The target is a PadR N-terminal domain-containing transcription regulator from unclassified Acidobacteriota.

Target sequence: MALETWQEQLRRGTLELAVLLAIAPGRRYGLEIIRRLEFTDLVLSEGVIYPILARLSRDGLLRAEWVSDEGPHPRKYYAVTARGRQRLAQMSREFRTFTRTIDRLIDEAAIGDQP

Starting binder sequence: METMKEILRKSEALEADGSASREEKLREVRRLKRALYRVRRAGEREPSGSNYAPLWNGNGDSPWTEEEFLDAYDNLLYSLKSYEEELEAQ

In silico complex, binder last:
């Protein structure tokens, strides 16, 4: 049985949030999203990003369009919808609350470990 | 061998087809996935530095890198998979 590492679990739980954040400033195609997230120390591959983009589009959080007139090659651009922005705002608030809670528990455990 | 542009066009027409049954749409989306896998295998046979544009539209006038080809391929593949899942859930 292969076990998923703790790091992989954390990444999987936050990756949709990260993808939405990468697109929120303006529409992007898949390679732009990958490149943007590489500079944030989130490791993202083509095999991971495209299933997420397809799922977010199906769920109505992204709109997607094939654009052929912005360069030599057609690219599929993704933009966050109004529903996607509402969901993103909610996810961001929940994530910040969660991390503050965990940070407090970490701090408390270190304090309680005095001999 | 169907090009990715032809597969995309047929996929869009399929989603817009109000007269095809769910079963007919499932059969066609699965056929399009198989056609797309054949394009991927053809791309895998290309030497490093090849122009991938013929796999998109059958000509090479606007060169494509492997990275650009894989971006378009993955977008199309996961669009087909997503539509298949939607149809299967009906």
């Amino acid at each position: 049985m292969a076990l998923e590492t703790w790091q992989e679990q954390l990444r999987r739980g936050t990756l949709e949030l990260a993808v939405l954040l990468a697109i929120a400033p303006g529409r992007r195609y898949g390679l732009e999203i990958i490149r943007r997230l590489e500079f944030t120390d989130l490791v993202l591959s083509e095999g991971v990003i495209y299933p997420i983009l397809a799922r977010l589009s199906r769920d109505g959080l992204l709109r997607a369009e094939w654009v052929s007139d912005e360069g030599p090659h057609p690219r599929k651009y993704y933009a966050v919808t109004a529903r996607g922005r509402q969901r993103l705002a909610q996810m961001s608030r929940e994530f910040r609350t969660f991390t503050r809670t965990i940070d407090r528990l970490i701090d408390e455990a270190a304090i309680g470990d005095q001999p | 061998m169907e090009t990715m542009k032809e597969i995309l066009r047929k996929s869009e027409a399929l989603e817009a087809d109000g007269s095809a049954s769910r079963e007919e749409k499932l059969r066609e989306v699965r056929r399009l996935k198989r056609a797309l896998y054949r394009v991927r295998r053809a791309g895998e046979r290309e030497p490093s530095g090849s122009n991938y544009a013929p796999l998109w539209n059958g000509n090479g006038d606007s060169p494509w890198t492997e990275e650009e080809f894989l971006d378009a391929y993955d977008n199309l593949l996961y669009s087909l998979k997503s539509y298949e899942e939607e149809l299967e859930a009906q």

All structures here are computed, so every effect on binding is a prediction rather than a measurement.

## Mutant 1: D74L

Problem: What is D74L likely to do to binding?

Solution: Likely enhance it greatly. In the binder's third helix, D74 rests against the target's Y50. Leucine keeps that contact and also reaches the target's E46, although the hydrogen bond from binder S79 to target K76 is lost. The gain plausibly comes from removing a negative charge near a glutamate while giving the tyrosine ring a nonpolar partner. This mutant becomes the working design.

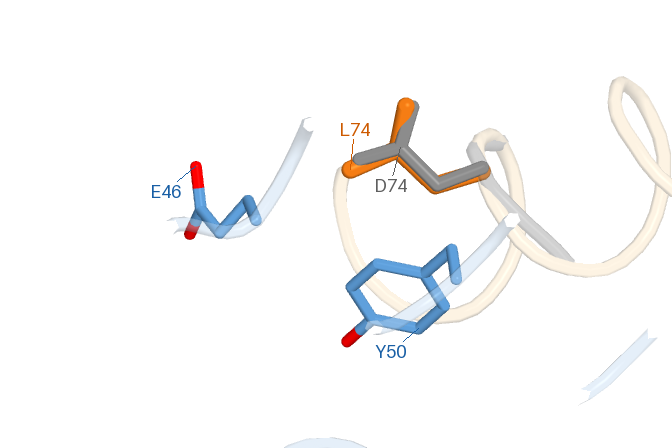
D74L beside target E46 and Y50, with the old side chain in gray, the new one in orange and target residues in blue. These views use one predicted model apiece and draw its polar contacts as dashes; the description keeps to bonds found in a majority of the models.

## Mutant 2: S62P+Y78E

Problem: How does S62P+Y78E affect the binder's recognition of the target?

Solution: Predicted recognition suffers. Binder loop residue S62 touches target P72, and proline adds target H73. In the third helix, glutamate still meets target Y50 and P51, as Y78 does, but a charged group probably suits those rings less well than an aromatic one. Either mutation could be responsible, and neither is kept.

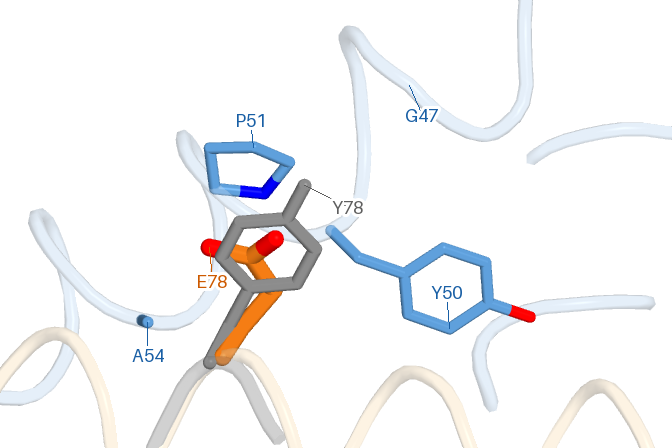
Y78E with target G47, Y50, P51 and A54.

## Mutant 3: S62A+D71T

Problem: Is binding expected to survive S62A+D71T intact?

Solution: No, it is predicted to weaken sharply, and the binder can no longer be placed reliably. In the working design, S62 touches target P72, while D71, in the third helix, hydrogen bonds to target Y50 and the backbone of target L31. Neutral, branched threonine may be unable to reproduce those bonds, though the loop mutation could also contribute. Both are dropped.

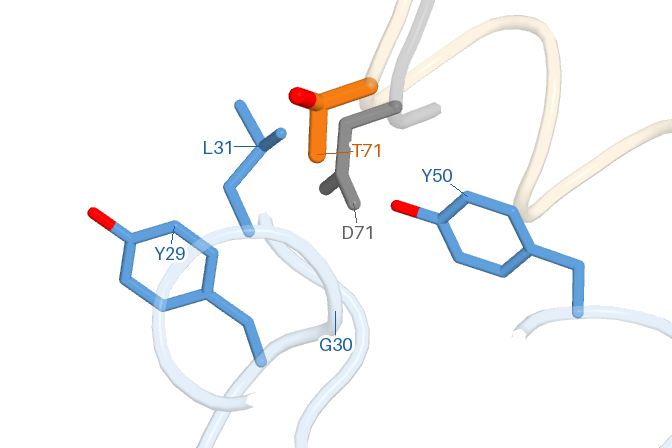
D71T with target Y29, G30, L31 and Y50.

## Mutant 4: L74Y

Problem: Tighter or looser binding after L74Y?

Solution: Neither, really, according to the prediction. Tyrosine lies against target E46 and Y50 as leucine does, while binder E67 loses its packing with target L31, and binder D71 with target Y50. Position 74 seems to accept more than one large, uncharged side chain. The working design keeps leucine.

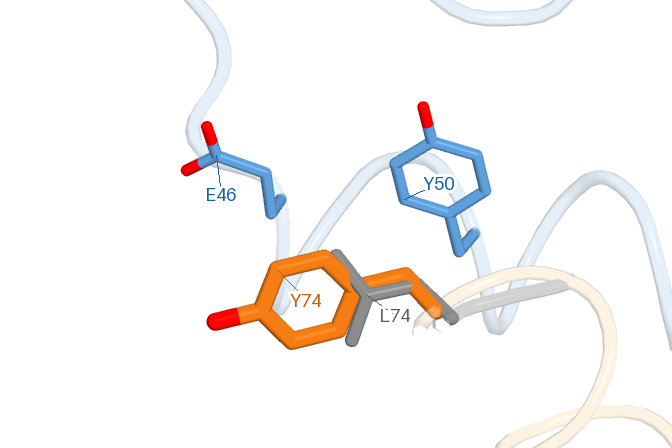
L74Y beside target E46 and Y50.

## Mutant 5: L76Y+E86Y

Problem: Does L76Y+E86Y compromise binding relative to the working design?

Solution: Yes, predicted binding is severely compromised, and no dependable model of the complex emerges. In the working design's third helix, L76 only grazes target W66, and E86 forms a salt bridge with target R58. Extra bulk at 76 or the lost charge at 86 might be the cause, but the two cannot be separated. Neither is retained.

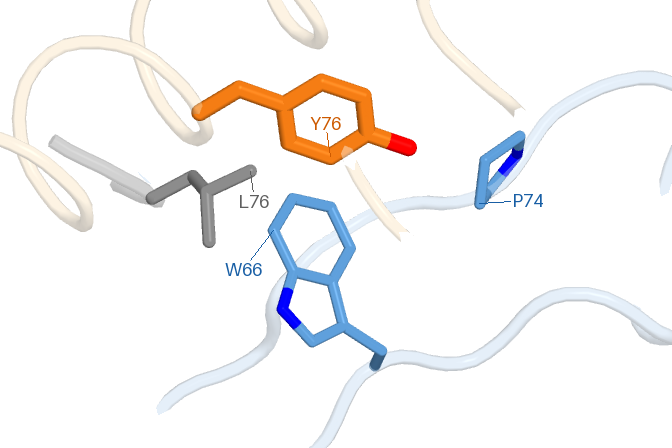
L76Y with target W66 and P74.

## Mutant 6: Y78I

Problem: What is Y78I likely to do to binding?

Solution: Likely diminish it greatly. Isoleucine touches the same target residues, Y50 and P51, and binder S79 even regains its bond to target K76, so the contacts alone do not explain the drop. Together with the mutant carrying Y78E, this suggests that tyrosine's broad, flat ring fits this patch especially well. Y78 stays.

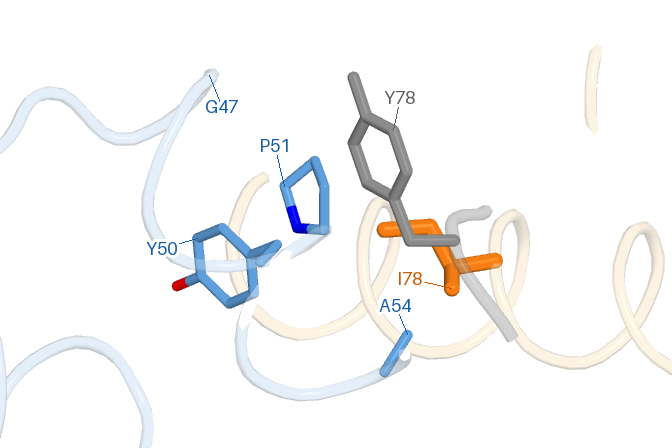
Y78I with target G47, Y50, P51 and A54.

## Mutant 7: L8V

Problem: Can you explain the effect of L8V on how well the binder recognises the target?

Solution: Predicted recognition looks essentially the same. L8, in the binder's first helix, leans on target W66, and the shorter valine still reaches it, which may be enough. The bond between binder S79 and target K76 returns without evident benefit. The working design is unchanged.

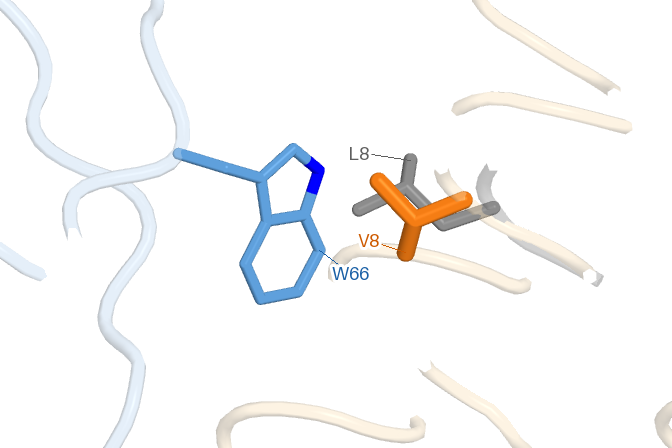
L8V next to target W66.

## Mutant 8: N57T+N75S

Problem: Is binding expected to survive N57T+N75S intact?

Solution: Yes, and it is predicted to improve. Binder loop position 57 has no stable target contact with either side chain. In the third helix, N75 touches target Y50, W66 and K76 and hydrogen bonds to target Y78; serine keeps only W66 and K76.

Its neighbours gain, however: binder D71 meets target Y29, binder L76 settles against target W66, and binder S79 bonds to target K76. A smaller residue at 75 may let the helix seat better, although N57T could share the credit. Both mutations join the working design.

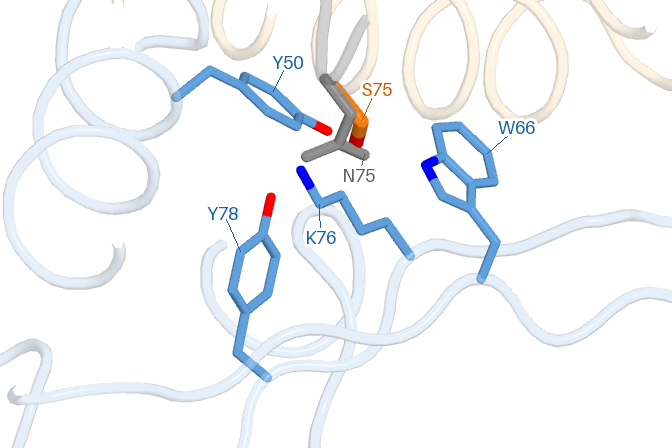
N75S among target Y50, W66, K76 and Y78.

## Mutant 9: V39I

Problem: Tighter or looser binding after V39I?

Solution: Neither, really, as modelled. Position 39 lies in the binder's second helix, where neither valine nor isoleucine consistently reaches the target. That probably explains why this conservative mutation has little effect. It is not carried forward.

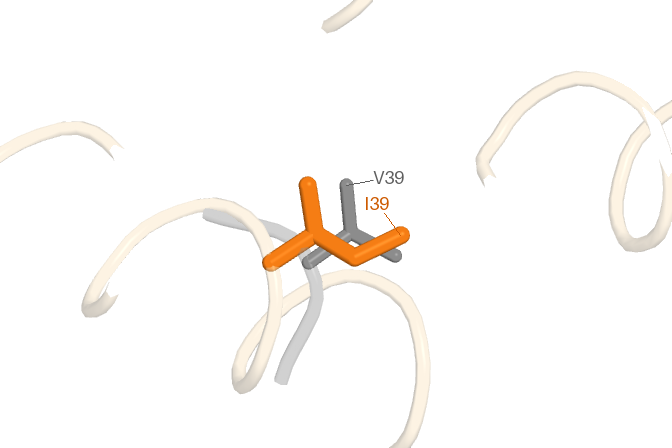
V39I, with no target residue close enough to be drawn.

## Mutant 10: Y83V+E86Q

Problem: Does Y83V+E86Q compromise binding relative to the working design?

Solution: No, it is predicted to match it. Near the end of the binder's third helix, neither Y83 nor E86 holds a steady target contact in the current working design. Valine adds none, while glutamine rests against target R58. With no persistent salt bridge at 86 to lose, removing the charge apparently costs little. Neither mutation is adopted.

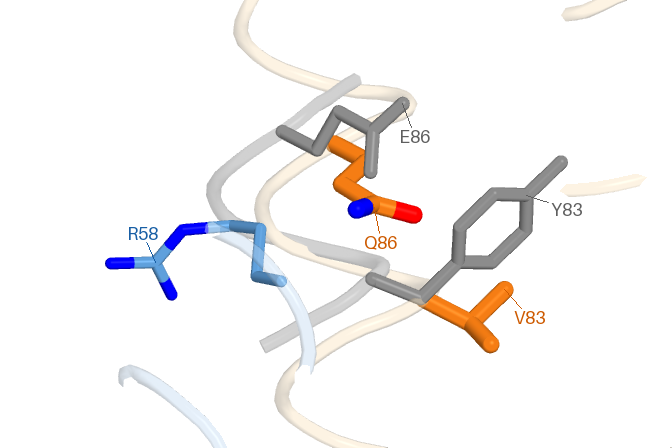
Y83V+E86Q with target R58.

## Mutant 11: S11A+S50G

Problem: What is S11A+S50G likely to do to binding?

Solution: Likely enhance it. Binder positions 11, in the first helix, and 50, in a loop, make no lasting target contact before or after, so the effect appears indirect. Binder M4 now lies against target H73 and P74, and binder K5 bonds to the backbone of target S68. Meanwhile, binder W56 and W64 leave target P74, and W64 loses its bond to the backbone of target P72.

Alanine favors helices and glycine makes loops more flexible, so either might help the first helix engage this target loop. Both enter the working design.

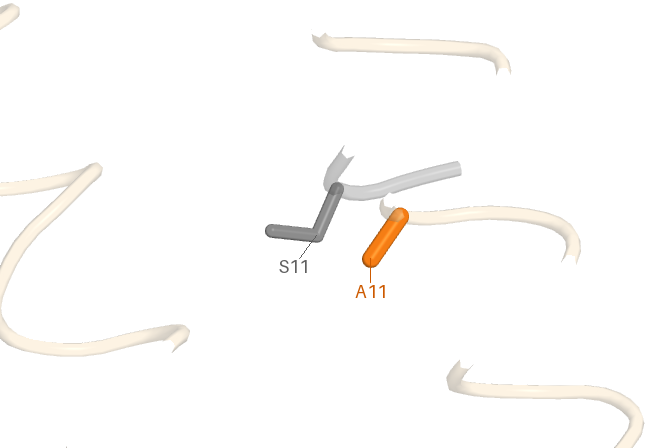
S11A, with no target residue near enough to be shown.

## Mutant 12: P54D+L74Y

Problem: What effect does P54D+L74Y have on recognition of the target?

Solution: Recognition is predicted to suffer. Tyrosine preserves leucine's contacts with target E46 and Y50, and binder loop position 54 has no regular target partner either way. Since L74Y alone is neutral in mutant 4, suspicion falls on losing a proline that may stiffen the loop. The working design has changed since then, however, so this is tentative. Both are set aside.

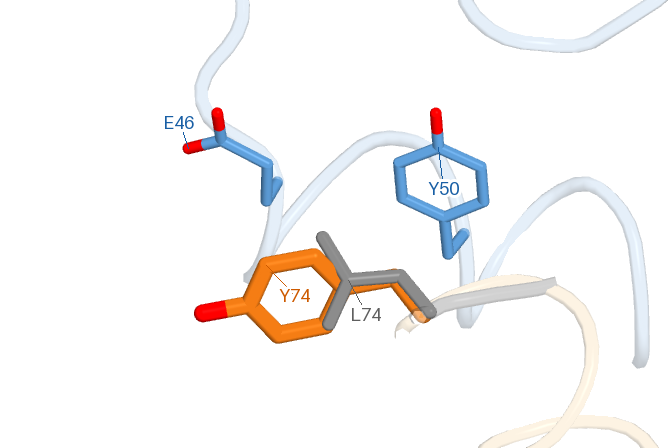
L74Y with target E46 and Y50.

## Mutant 13: K5A+L74F

Problem: Is binding expected to survive K5A+L74F intact?

Solution: No, it weakens in the prediction. Binder K5 hydrogen bonds to the backbone of target S68 and G71 and lies along target P72 and H73; alanine does none of this. Binder M4 and L8 also lose contact with that loop, while binder W64 regains its earlier contacts there. Phenylalanine retains leucine's target partners, E46 and Y50, making the lost lysine the likelier cause, though it is not isolated. Neither mutation is kept.

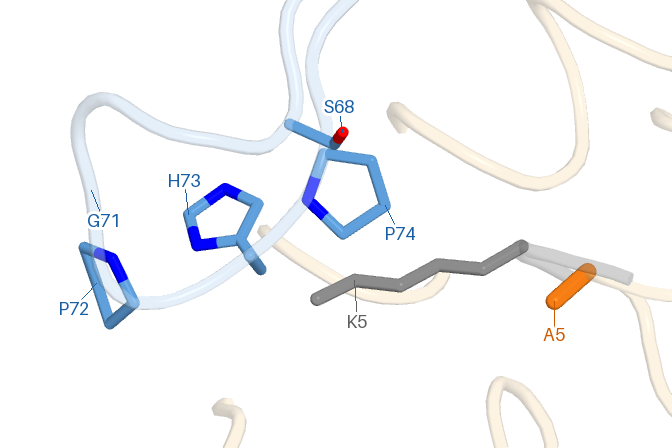
K5A beside target S68, G71, P72, H73 and P74.

## Mutant 14: E12D+D71K

Problem: Tighter or looser binding after E12D+D71K?

Solution: Much looser, by prediction, with no trustworthy placement of the binder. In the working design, E12 in the first helix only brushes target W66, whereas D71 nestles among target Y29, G30, L31 and Y50. A long, positive lysine is probably a poor substitute for a compact hydrogen bond acceptor there, although E12D may contribute. The working design stands.

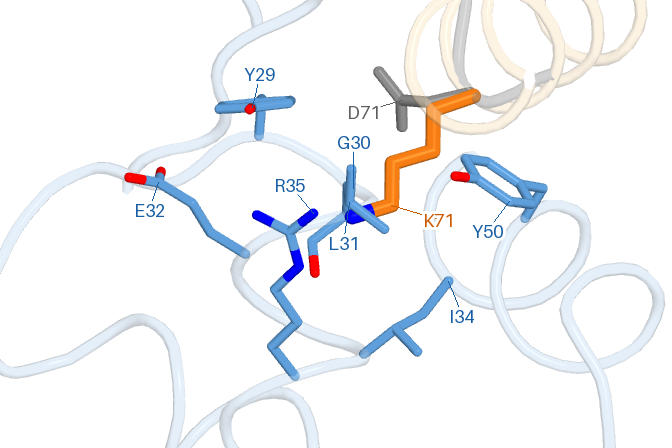
D71K laid onto the working design's pose, with nearby target residues including Y29, G30, L31, R35 and Y50.

## Mutant 15: K5R+E68M

Problem: Does K5R+E68M compromise binding relative to the working design?

Solution: Yes, it compromises predicted binding. Arginine keeps the positive charge but loses lysine's hold on the target loop. In the binder's third helix, E68 forms a salt bridge with target R75, hydrogen bonds to target Y29 and touches target L31; methionine meets only target H73. Binder W56 and W64 also replace M4 and L8 at target P74. Both mutations remove polar contacts, so either could explain the decline. Both are discarded.

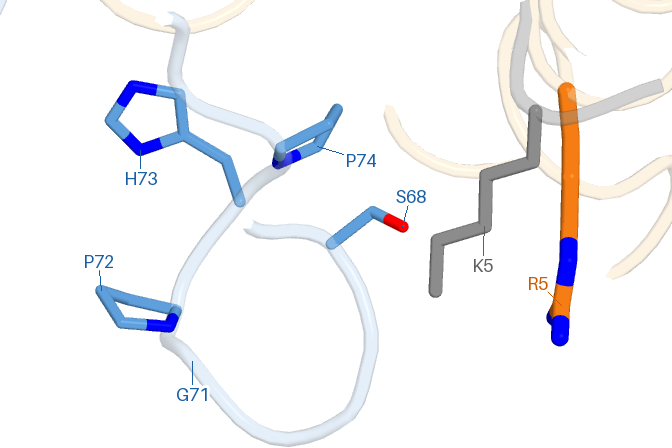
K5R beside target S68, G71, P72, H73 and P74.

## Mutant 16: P54N+D71Q

Problem: What is P54N+D71Q likely to do to binding?

Solution: Likely diminish it greatly. Binder position 54 still has no steady target contact. Glutamine at 71 keeps the hydrogen bond to target Y50 but loses aspartate's close packing and its bond to the backbone of target L31. The binder shifts, with M4 leaving the target loop and W56 returning to it. The longer, neutral side chain probably fits poorly, though losing the proline may also matter. Neither mutation is carried forward.

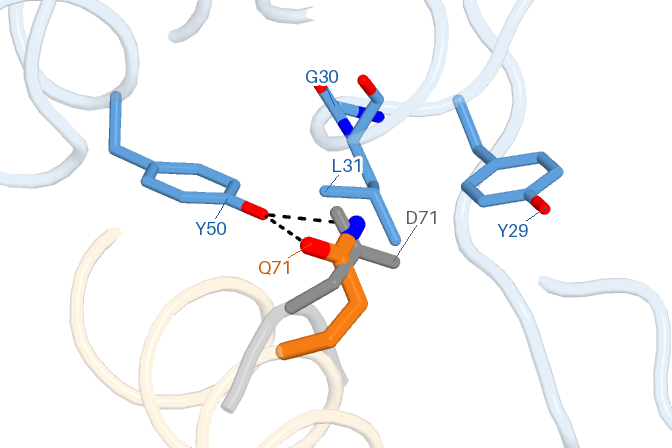
D71Q with target Y29, G30, L31 and Y50.

## The final design

The best design overall is mutant 11, which carries S11A+S50G+N57T+D74L+N75S. It is predicted to bind far better than the starting binder, and its interface is modelled with confidence.

Final sequence: METMKEILRKAEALEADGSASREEKLREVRRLKRALYRVRRAGEREPSGGNYAPLWTGNGDSPWTEEEFLDAYLSLLYSLKSYEEELEAQ

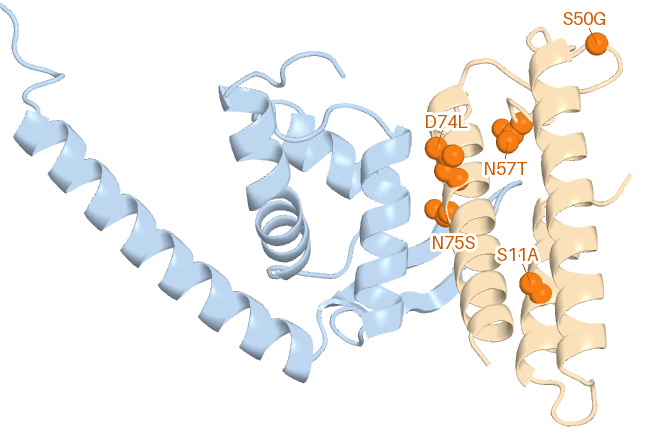
The final complex, with the target in pale blue, the binder in pale orange and side chains that differ from the start as orange spheres.

## What the target wants

The predictions favor an interface carried by the binder's third helix, with a compact aspartate at 71, an uncharged residue such as leucine at 74 and a tyrosine at 78, all gathered around target Y50. A small serine at 75 also appears helpful, though it is tested only alongside N57T. Binder E67, E68 and E85 supply acidic partners for target R35, R75 and R58, respectively.

In the binder's first helix, the models favor K5 for bonding to the target's loop backbone, with nonpolar M4 against target H73 and P74, and L8 against target W66. The pair S11A+S50G seems to support this arrangement indirectly.

The predictions argue against aspartate at binder position 74 and isoleucine at 78. From paired mutations only, they also caution against replacing D71, K5, E68 or P54, and against S62P+Y78E and L76Y+E86Y.